Biochemist: The target is the NTR domain of mouse secreted frizzled-related protein 5.

Target sequence: CAQCEMEHSADGLMEQMCSSDFVVKMRIKEIKIDNGDRKLIGAQKKKKLLKAGPLKRKDTKKLVLHMKNGASCPCPQLDNLTGSFLVMGRKVEGQLLLTAVYRWDKKNKEMKFAVKFMFSYPC

Starting minibinder sequence: NEEAAFEIFEETSAEDRREMIAILRRMLRKALREIREARSRGGEVSRRLYRRARAPFRLLRHALALAQ

Predicted starting complex, target first:
């Protein structure tokens, strides 16, 4: 279940950001199960678009990310939706597919570094 | 870009800067190891791989100059 792998190093996180179309720091309002898939529904407030990619302003108002076969994907960081998450994805045929999700931790220096320097890292 | 990254270092506390320097040293070591491994196979080292070493090296040099 690659979307839920825990990358702890800044360089690993920046590689994941490079391979994703977009990166958003957001709260997750709820997760719905749909025919074996998961839909991560973003909260409307406290979104920060870190890498826009194919996303337009209208897309960021109602972000819904899809995890194909996500109901069968162990994803411990999503067991508690308190706080914010670093969410990465791809846009495929009009649908936003989740590529990685990390719980945001303000004490995580690797994650803070990755976000601050992601555009200085050559993809 | 590099200049935005340099400004971030200039505005960062000494404690946070030390943490960022440690991360940069690790990234540089990793990139140099990959270059050495590519060379030992007799192949050309890609521009991407060189850029992966150059970026942390330049940031590290800048951050260390600020500590002086």

Structural biologist: All the structures and effects here are computed predictions, not experimental measurements.

Biochemist: What does M27Y, in the binder's second helix, do?

Structural biologist: It scores far below the starting design. The methionine lies against D11, M14, F113 and Y121 of the target, and with tyrosine there is no reliable model of the complex. A rigid ring with a polar tip probably fits this largely hydrophobic patch less well than a flexible chain.

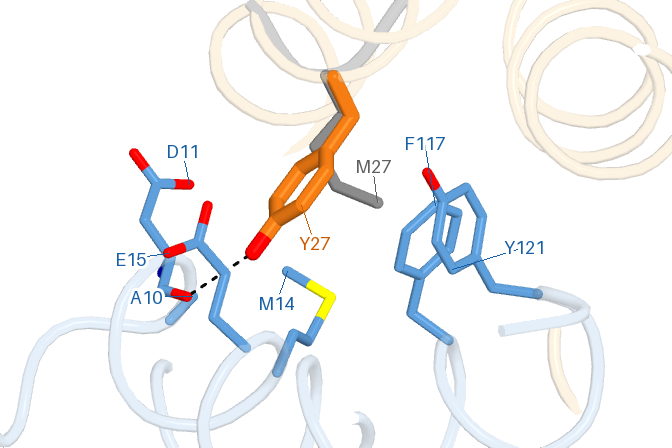
M27Y with the old binder laid onto the new pose, showing the old side chain in gray, the new one in orange and target residues including D11, M14 and Y121 in blue. In every panel, a dashed line is a polar contact in that particular model; some don't hold up in repeat predictions, and the text doesn't count them.

Biochemist: And N1Q, at the binder's N-terminus?

Structural biologist: The rank is about the same, so N1 stays. Its backbone hydrogen bonds to target S120, whereas glutamine only grazes F119 and S120. Elsewhere, binder E19 gains a salt bridge to target K109, and binder R52 stops resting on target Y121.

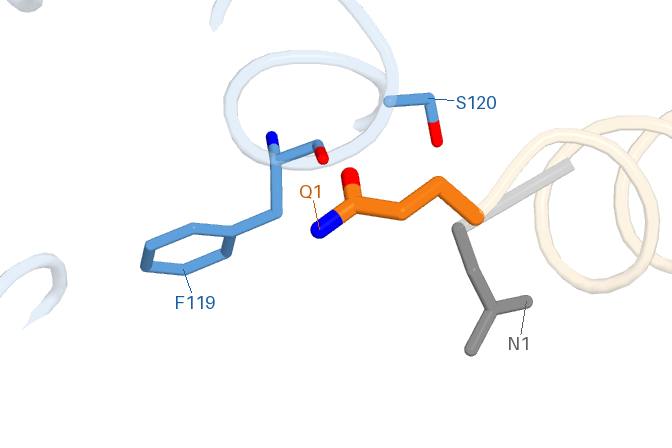
N1Q beside target F119 and S120.

Biochemist: How does R26Y fare in the second helix?

Structural biologist: It is a far poorer predicted binder. Arginine forms salt bridges with the target's D11 and E110, and the mutant cannot be placed with confidence. The lost charge need not be the cause, since a bulky ring may simply sit badly beside these acidic residues.

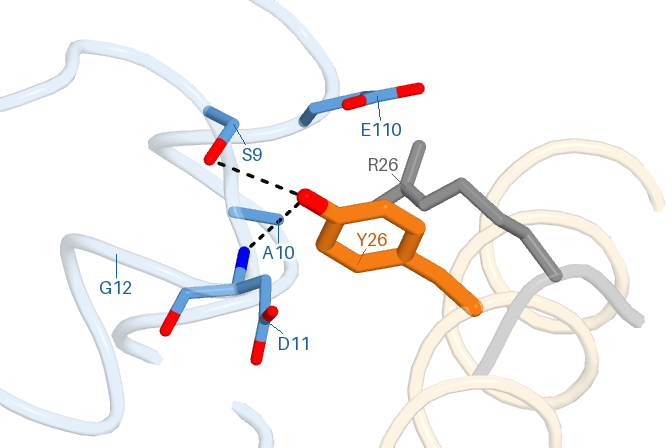
R26Y with nearby target residues, including D11 and E110.

Biochemist: What about R52F, in the third helix?

Structural biologist: That ranks lower than the start. Arginine pairs with target E15, and both touches and hydrogen bonds to Y121 and P122. Phenylalanine lies against target D11, E15 and Y121, with a backbone hydrogen bond to Y121, but cannot form the salt bridge. New contacts elsewhere, such as binder L59 with target Y121, apparently don't compensate.

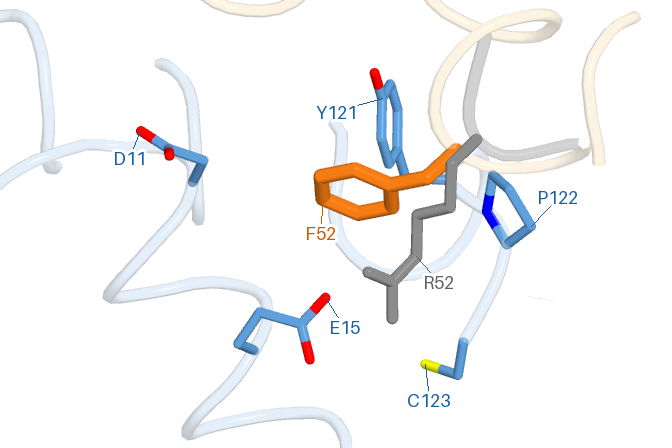
R52F among target D11, E15, Y121, P122 and C123.

Biochemist: What happens with M27G?

Structural biologist: The predicted effect is strongly negative, and no dependable pose emerges. Glycine leaves nothing to fill the space by target M14, F113 and Y121, and it may also loosen the binder's helix.

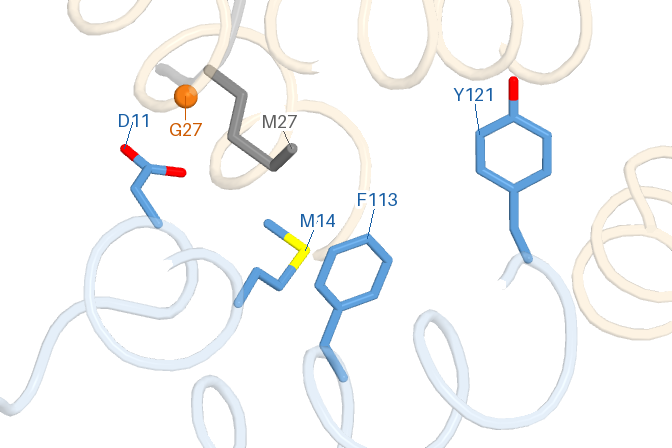
M27G facing target D11, M14, F113 and Y121.

Biochemist: How does A5F do in the first helix?

Structural biologist: Predicted affinity is lower. Alanine touches target F117, and the ring reaches F113 as well. However, binder F9 loses target F117, while binder I8 and M20 lose target K116. I infer that the added bulk pushes its neighbours out of place.

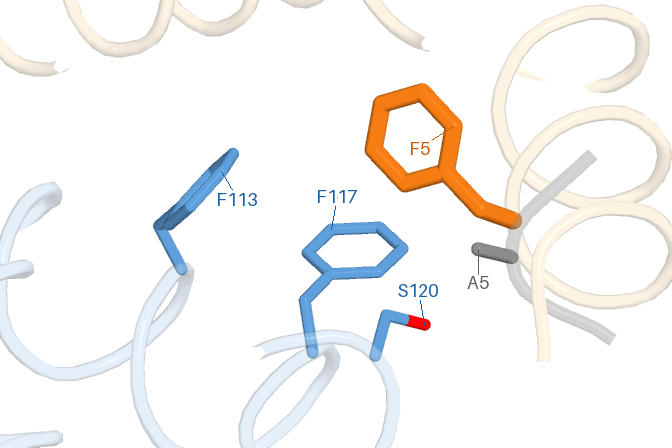
A5F near target F113, F117 and S120.

Biochemist: And I23M, in the second helix?

Structural biologist: It ranks far lower than the start. Isoleucine sits against target E110 and F113, while the methionine mutant has no trustworthy placement. Both are hydrophobic, so the compact, branched shape seems to matter.

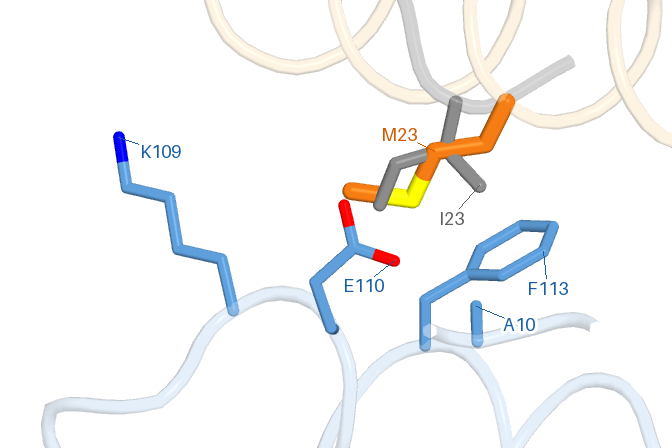
I23M with target A10, K109, E110 and F113.

Biochemist: What comes of E2H, at the start of the first helix?

Structural biologist: This mutant scores below the start. Neither residue keeps a steady hold on the target, yet the pose shifts. Binder A5 and F9 leave target F117, binder I8 moves from target K116 to S120, and binder D16 reaches target K112 and F113. The contacts don't explain why this swap moves the binder.

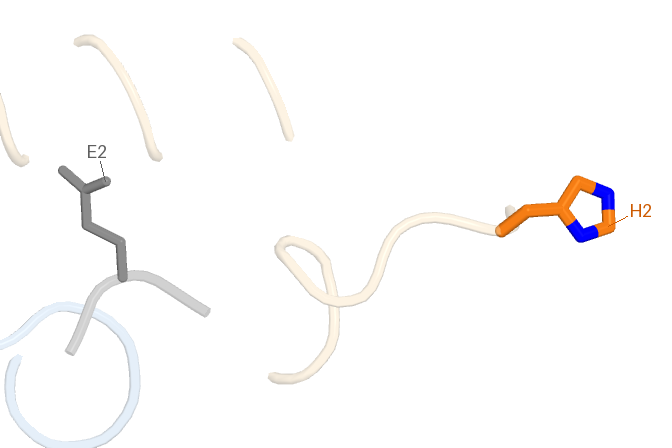
E2H with the old binder laid onto the new pose and no target residue close enough to draw.

Biochemist: What does I23N do?

Structural biologist: It makes a far poorer predicted binder, with no convincing pose. Asparagine's amide is probably a poor substitute for isoleucine's branched hydrocarbon against the target's F113 ring.

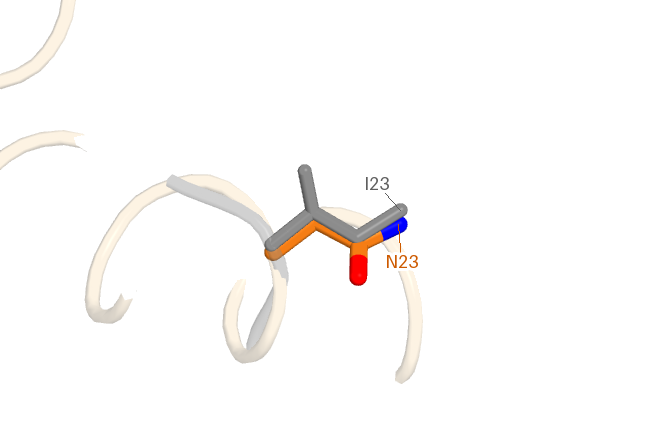
I23N with the old binder laid onto the new pose and no target residue within drawing range.

Biochemist: How does R52Q compare with the start?

Structural biologist: It ranks lower, and its position on the target is uncertain. Glutamine is shorter than arginine and neutral, so like phenylalanine it cannot form a salt bridge with target E15. Together the two mutants suggest that this site prefers a long, positively charged side chain.

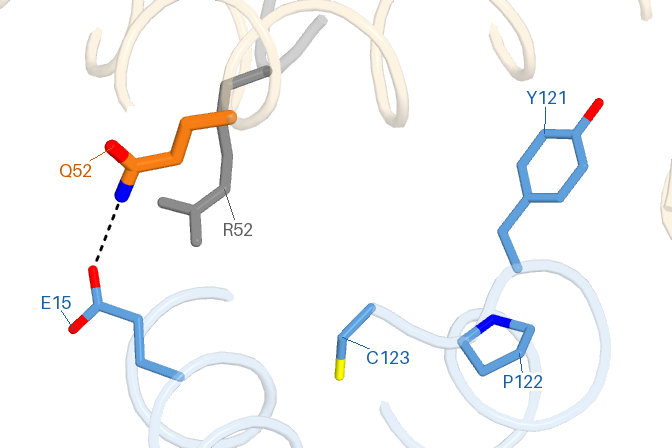
R52Q beside target E15, Y121, P122 and C123.

Biochemist: And I8L, in the first helix?

Structural biologist: It scores about level, so the start is still the best design so far. Isoleucine touches target K116 and F117, and leucine keeps only K116. A new hydrogen bond from binder T12 to target K116 and a salt bridge from binder D16 to target K112 may offset that.

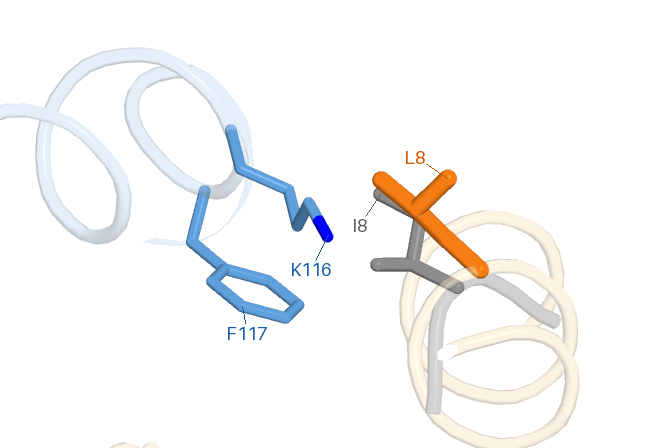
I8L next to target K116 and F117.

Biochemist: What about E19D, in the second helix?

Structural biologist: It scores above the start and becomes the best design so far. Both acids rest against target K109, but aspartate is one carbon shorter. Nearby, binder D16 gains a salt bridge to target K112, while binder R52 no longer lies against target Y121. The shorter chain may help this acidic stretch settle beside the lysines, though the same bridge appears with I8L without a gain, so it is not a full explanation.

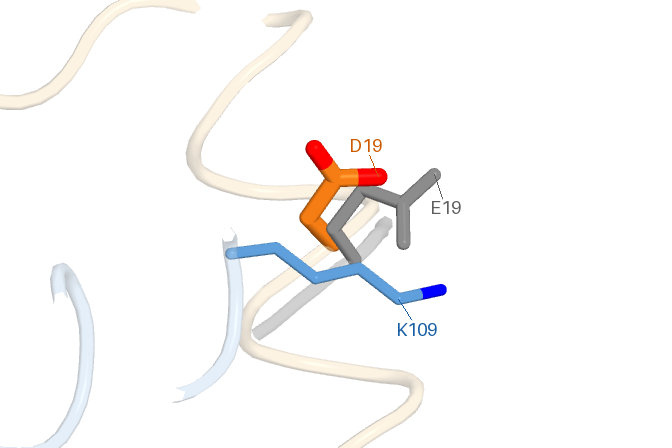
E19D beside target K109.

Biochemist: With D19 in place, what does I8Q do?

Structural biologist: Predicted affinity hardly changes, and I8 is kept. Like leucine, glutamine holds on to target K116 and gives up F117. Binder N1 adds a backbone hydrogen bond with target F119, and binder D19 a salt bridge with target K109. Position 8 seems to accept either polar or hydrophobic side chains.

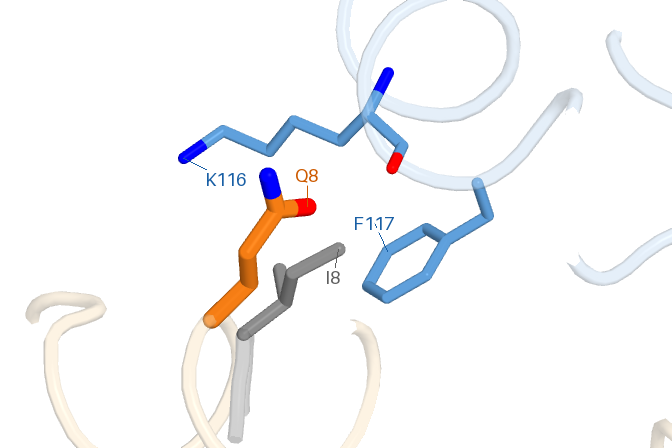
I8Q near target K116 and F117.

Biochemist: How does R54S fare in the third helix?

Structural biologist: It ranks alongside the best design so far and is not carried forward. Neither arginine nor serine makes lasting contact with the target, which fits the neutral result. Binder R48 gains a hydrogen bond to the backbone of target P122, while binder A55 loses its contact with that proline.

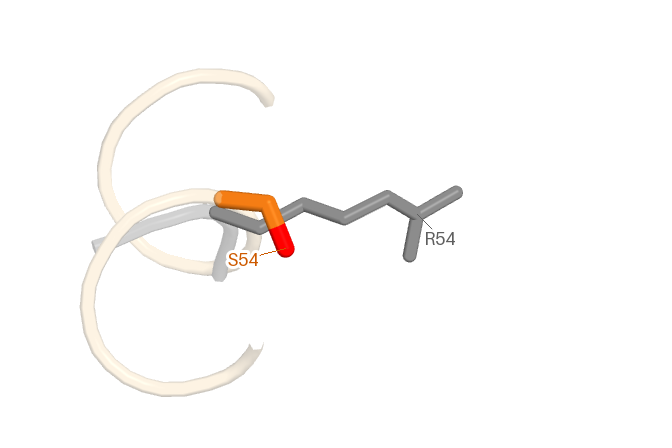
R54S with no target residue near enough to draw.

Biochemist: And F9L, in the first helix?

Structural biologist: The predicted effect is positive, so L9 joins D19 in the best design so far. Leucine lies against target F117 as phenylalanine does, and binder D19 now forms a salt bridge with target K109. The smaller side chain may fit more easily against the target's ring, although the contacts alone don't establish that.

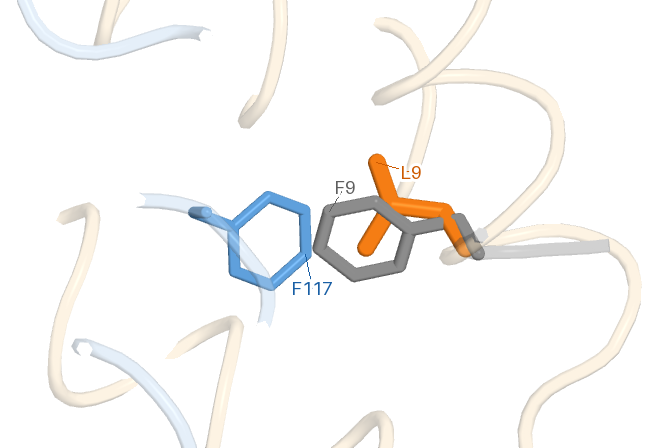
F9L facing target F117.

Biochemist: What does R51A, in the third helix, do to that design?

Structural biologist: It ranks slightly higher and is carried forward with the other two swaps. Alanine still touches target P122, and binder R52 now rests on that proline too. The arginine at 51 has no salt bridge to the target to lose, so a methyl group appears sufficient and may leave its neighbour more room.

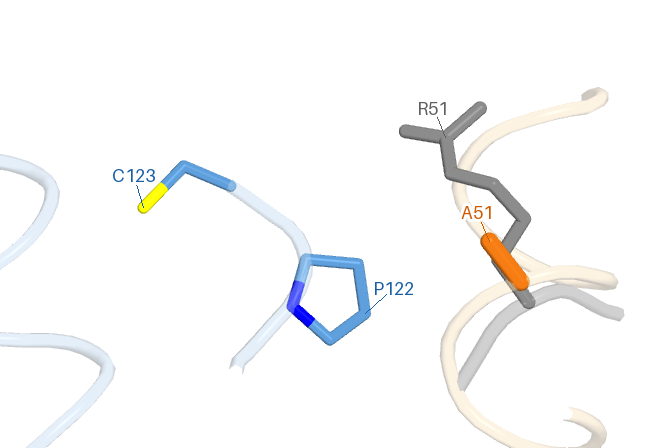
R51A beside target P122 and C123.

Biochemist: What happens with R26Q?

Structural biologist: It scores about the same as the best design so far, so R26 stays. The salt bridges to target D11 and E110 disappear, and glutamine finds no steady partner. Binder D16 also loses its bridge to target K112, and binder R52 its contact with target P122. In possible compensation, binder K30 reaches target E7 and S9, and binder I23 touches target K109. This suggests that tyrosine's large penalty here comes more from its ring than from the missing charge.

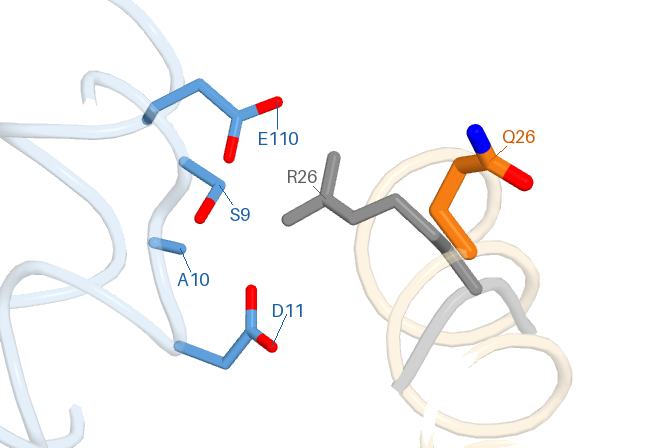
R26Q with target S9, A10, D11 and E110.

Biochemist: How about M27F?

Structural biologist: It is a poorer predicted binder than the best design so far. The ring keeps methionine's partners and adds target A10, but binder K30 and R48 lose their salt bridges to target D11 and E15, respectively, and binder N1 loses its hydrogen bond to target S120. The stiffer side chain probably disturbs the surrounding polar contacts, despite some gains by binder R52.

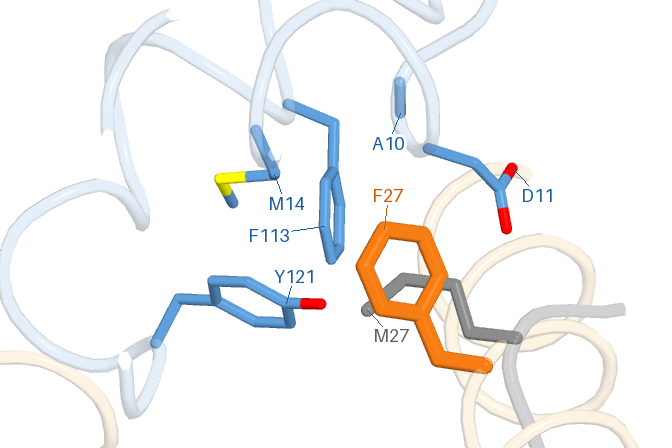
M27F among target A10, D11, M14, F113 and Y121.

Biochemist: And A5G?

Structural biologist: The predicted effect is roughly neutral, and A5 remains. Glycine gives up the contact with target F117, but its backbone hydrogen bonds to target S120. Binder L59 comes to lie against target F117, which may make up for the missing methyl group.

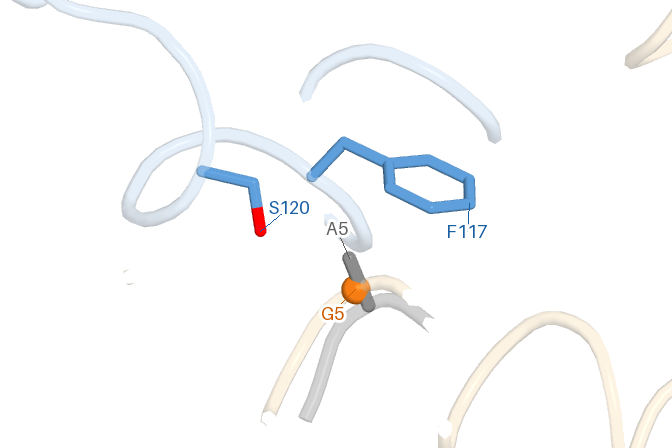
A5G near target F117 and S120.

Biochemist: Which design ranks highest overall?

Structural biologist: The F9L/E19D/R51A mutant, which scores far above the start and has a confidently predicted interface.

Its sequence: NEEAAFEILEETSAEDRRDMIAILRRMLRKALREIREARSRGGEVSRRLYARARAPFRLLRHALALAQ

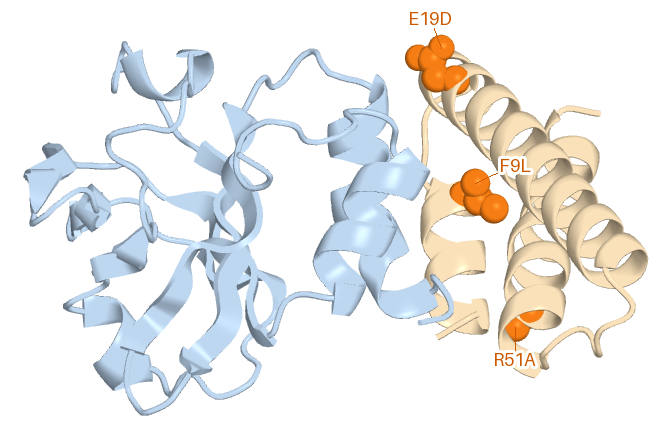
The whole complex, with the target in pale blue, the binder in pale orange and the F9L/E19D/R51A side chains as orange spheres.

Biochemist: So what does this target want from a binder?

Structural biologist: The predictions favor a closely fitted hydrophobic face over target M14, F113, F117 and Y121. Binder I23 and M27 appear central, with branched isoleucine and flexible methionine ranking above every replacement tried. Binder M20 and L24 also cover target F113, though neither is varied here. Beside target F117, the binder does best with a small residue at 5 and leucine at 9, while position 8 is tolerant.

Around that core, the predictions favor complementary charges. Binder D16 and D19 pair with target K112 and K109, binder K30 with target D11, and binder R48 and R52 with target E15. Arginine is preferred at 52, whereas glutamine serves about as well at 26 and alanine slightly better at 51. They argue against aromatic rings at binder positions 5, 26, 27 and 52, glycine at 27, methionine or asparagine at 23, glutamine at 52 and, for reasons the contacts leave unclear, histidine at 2.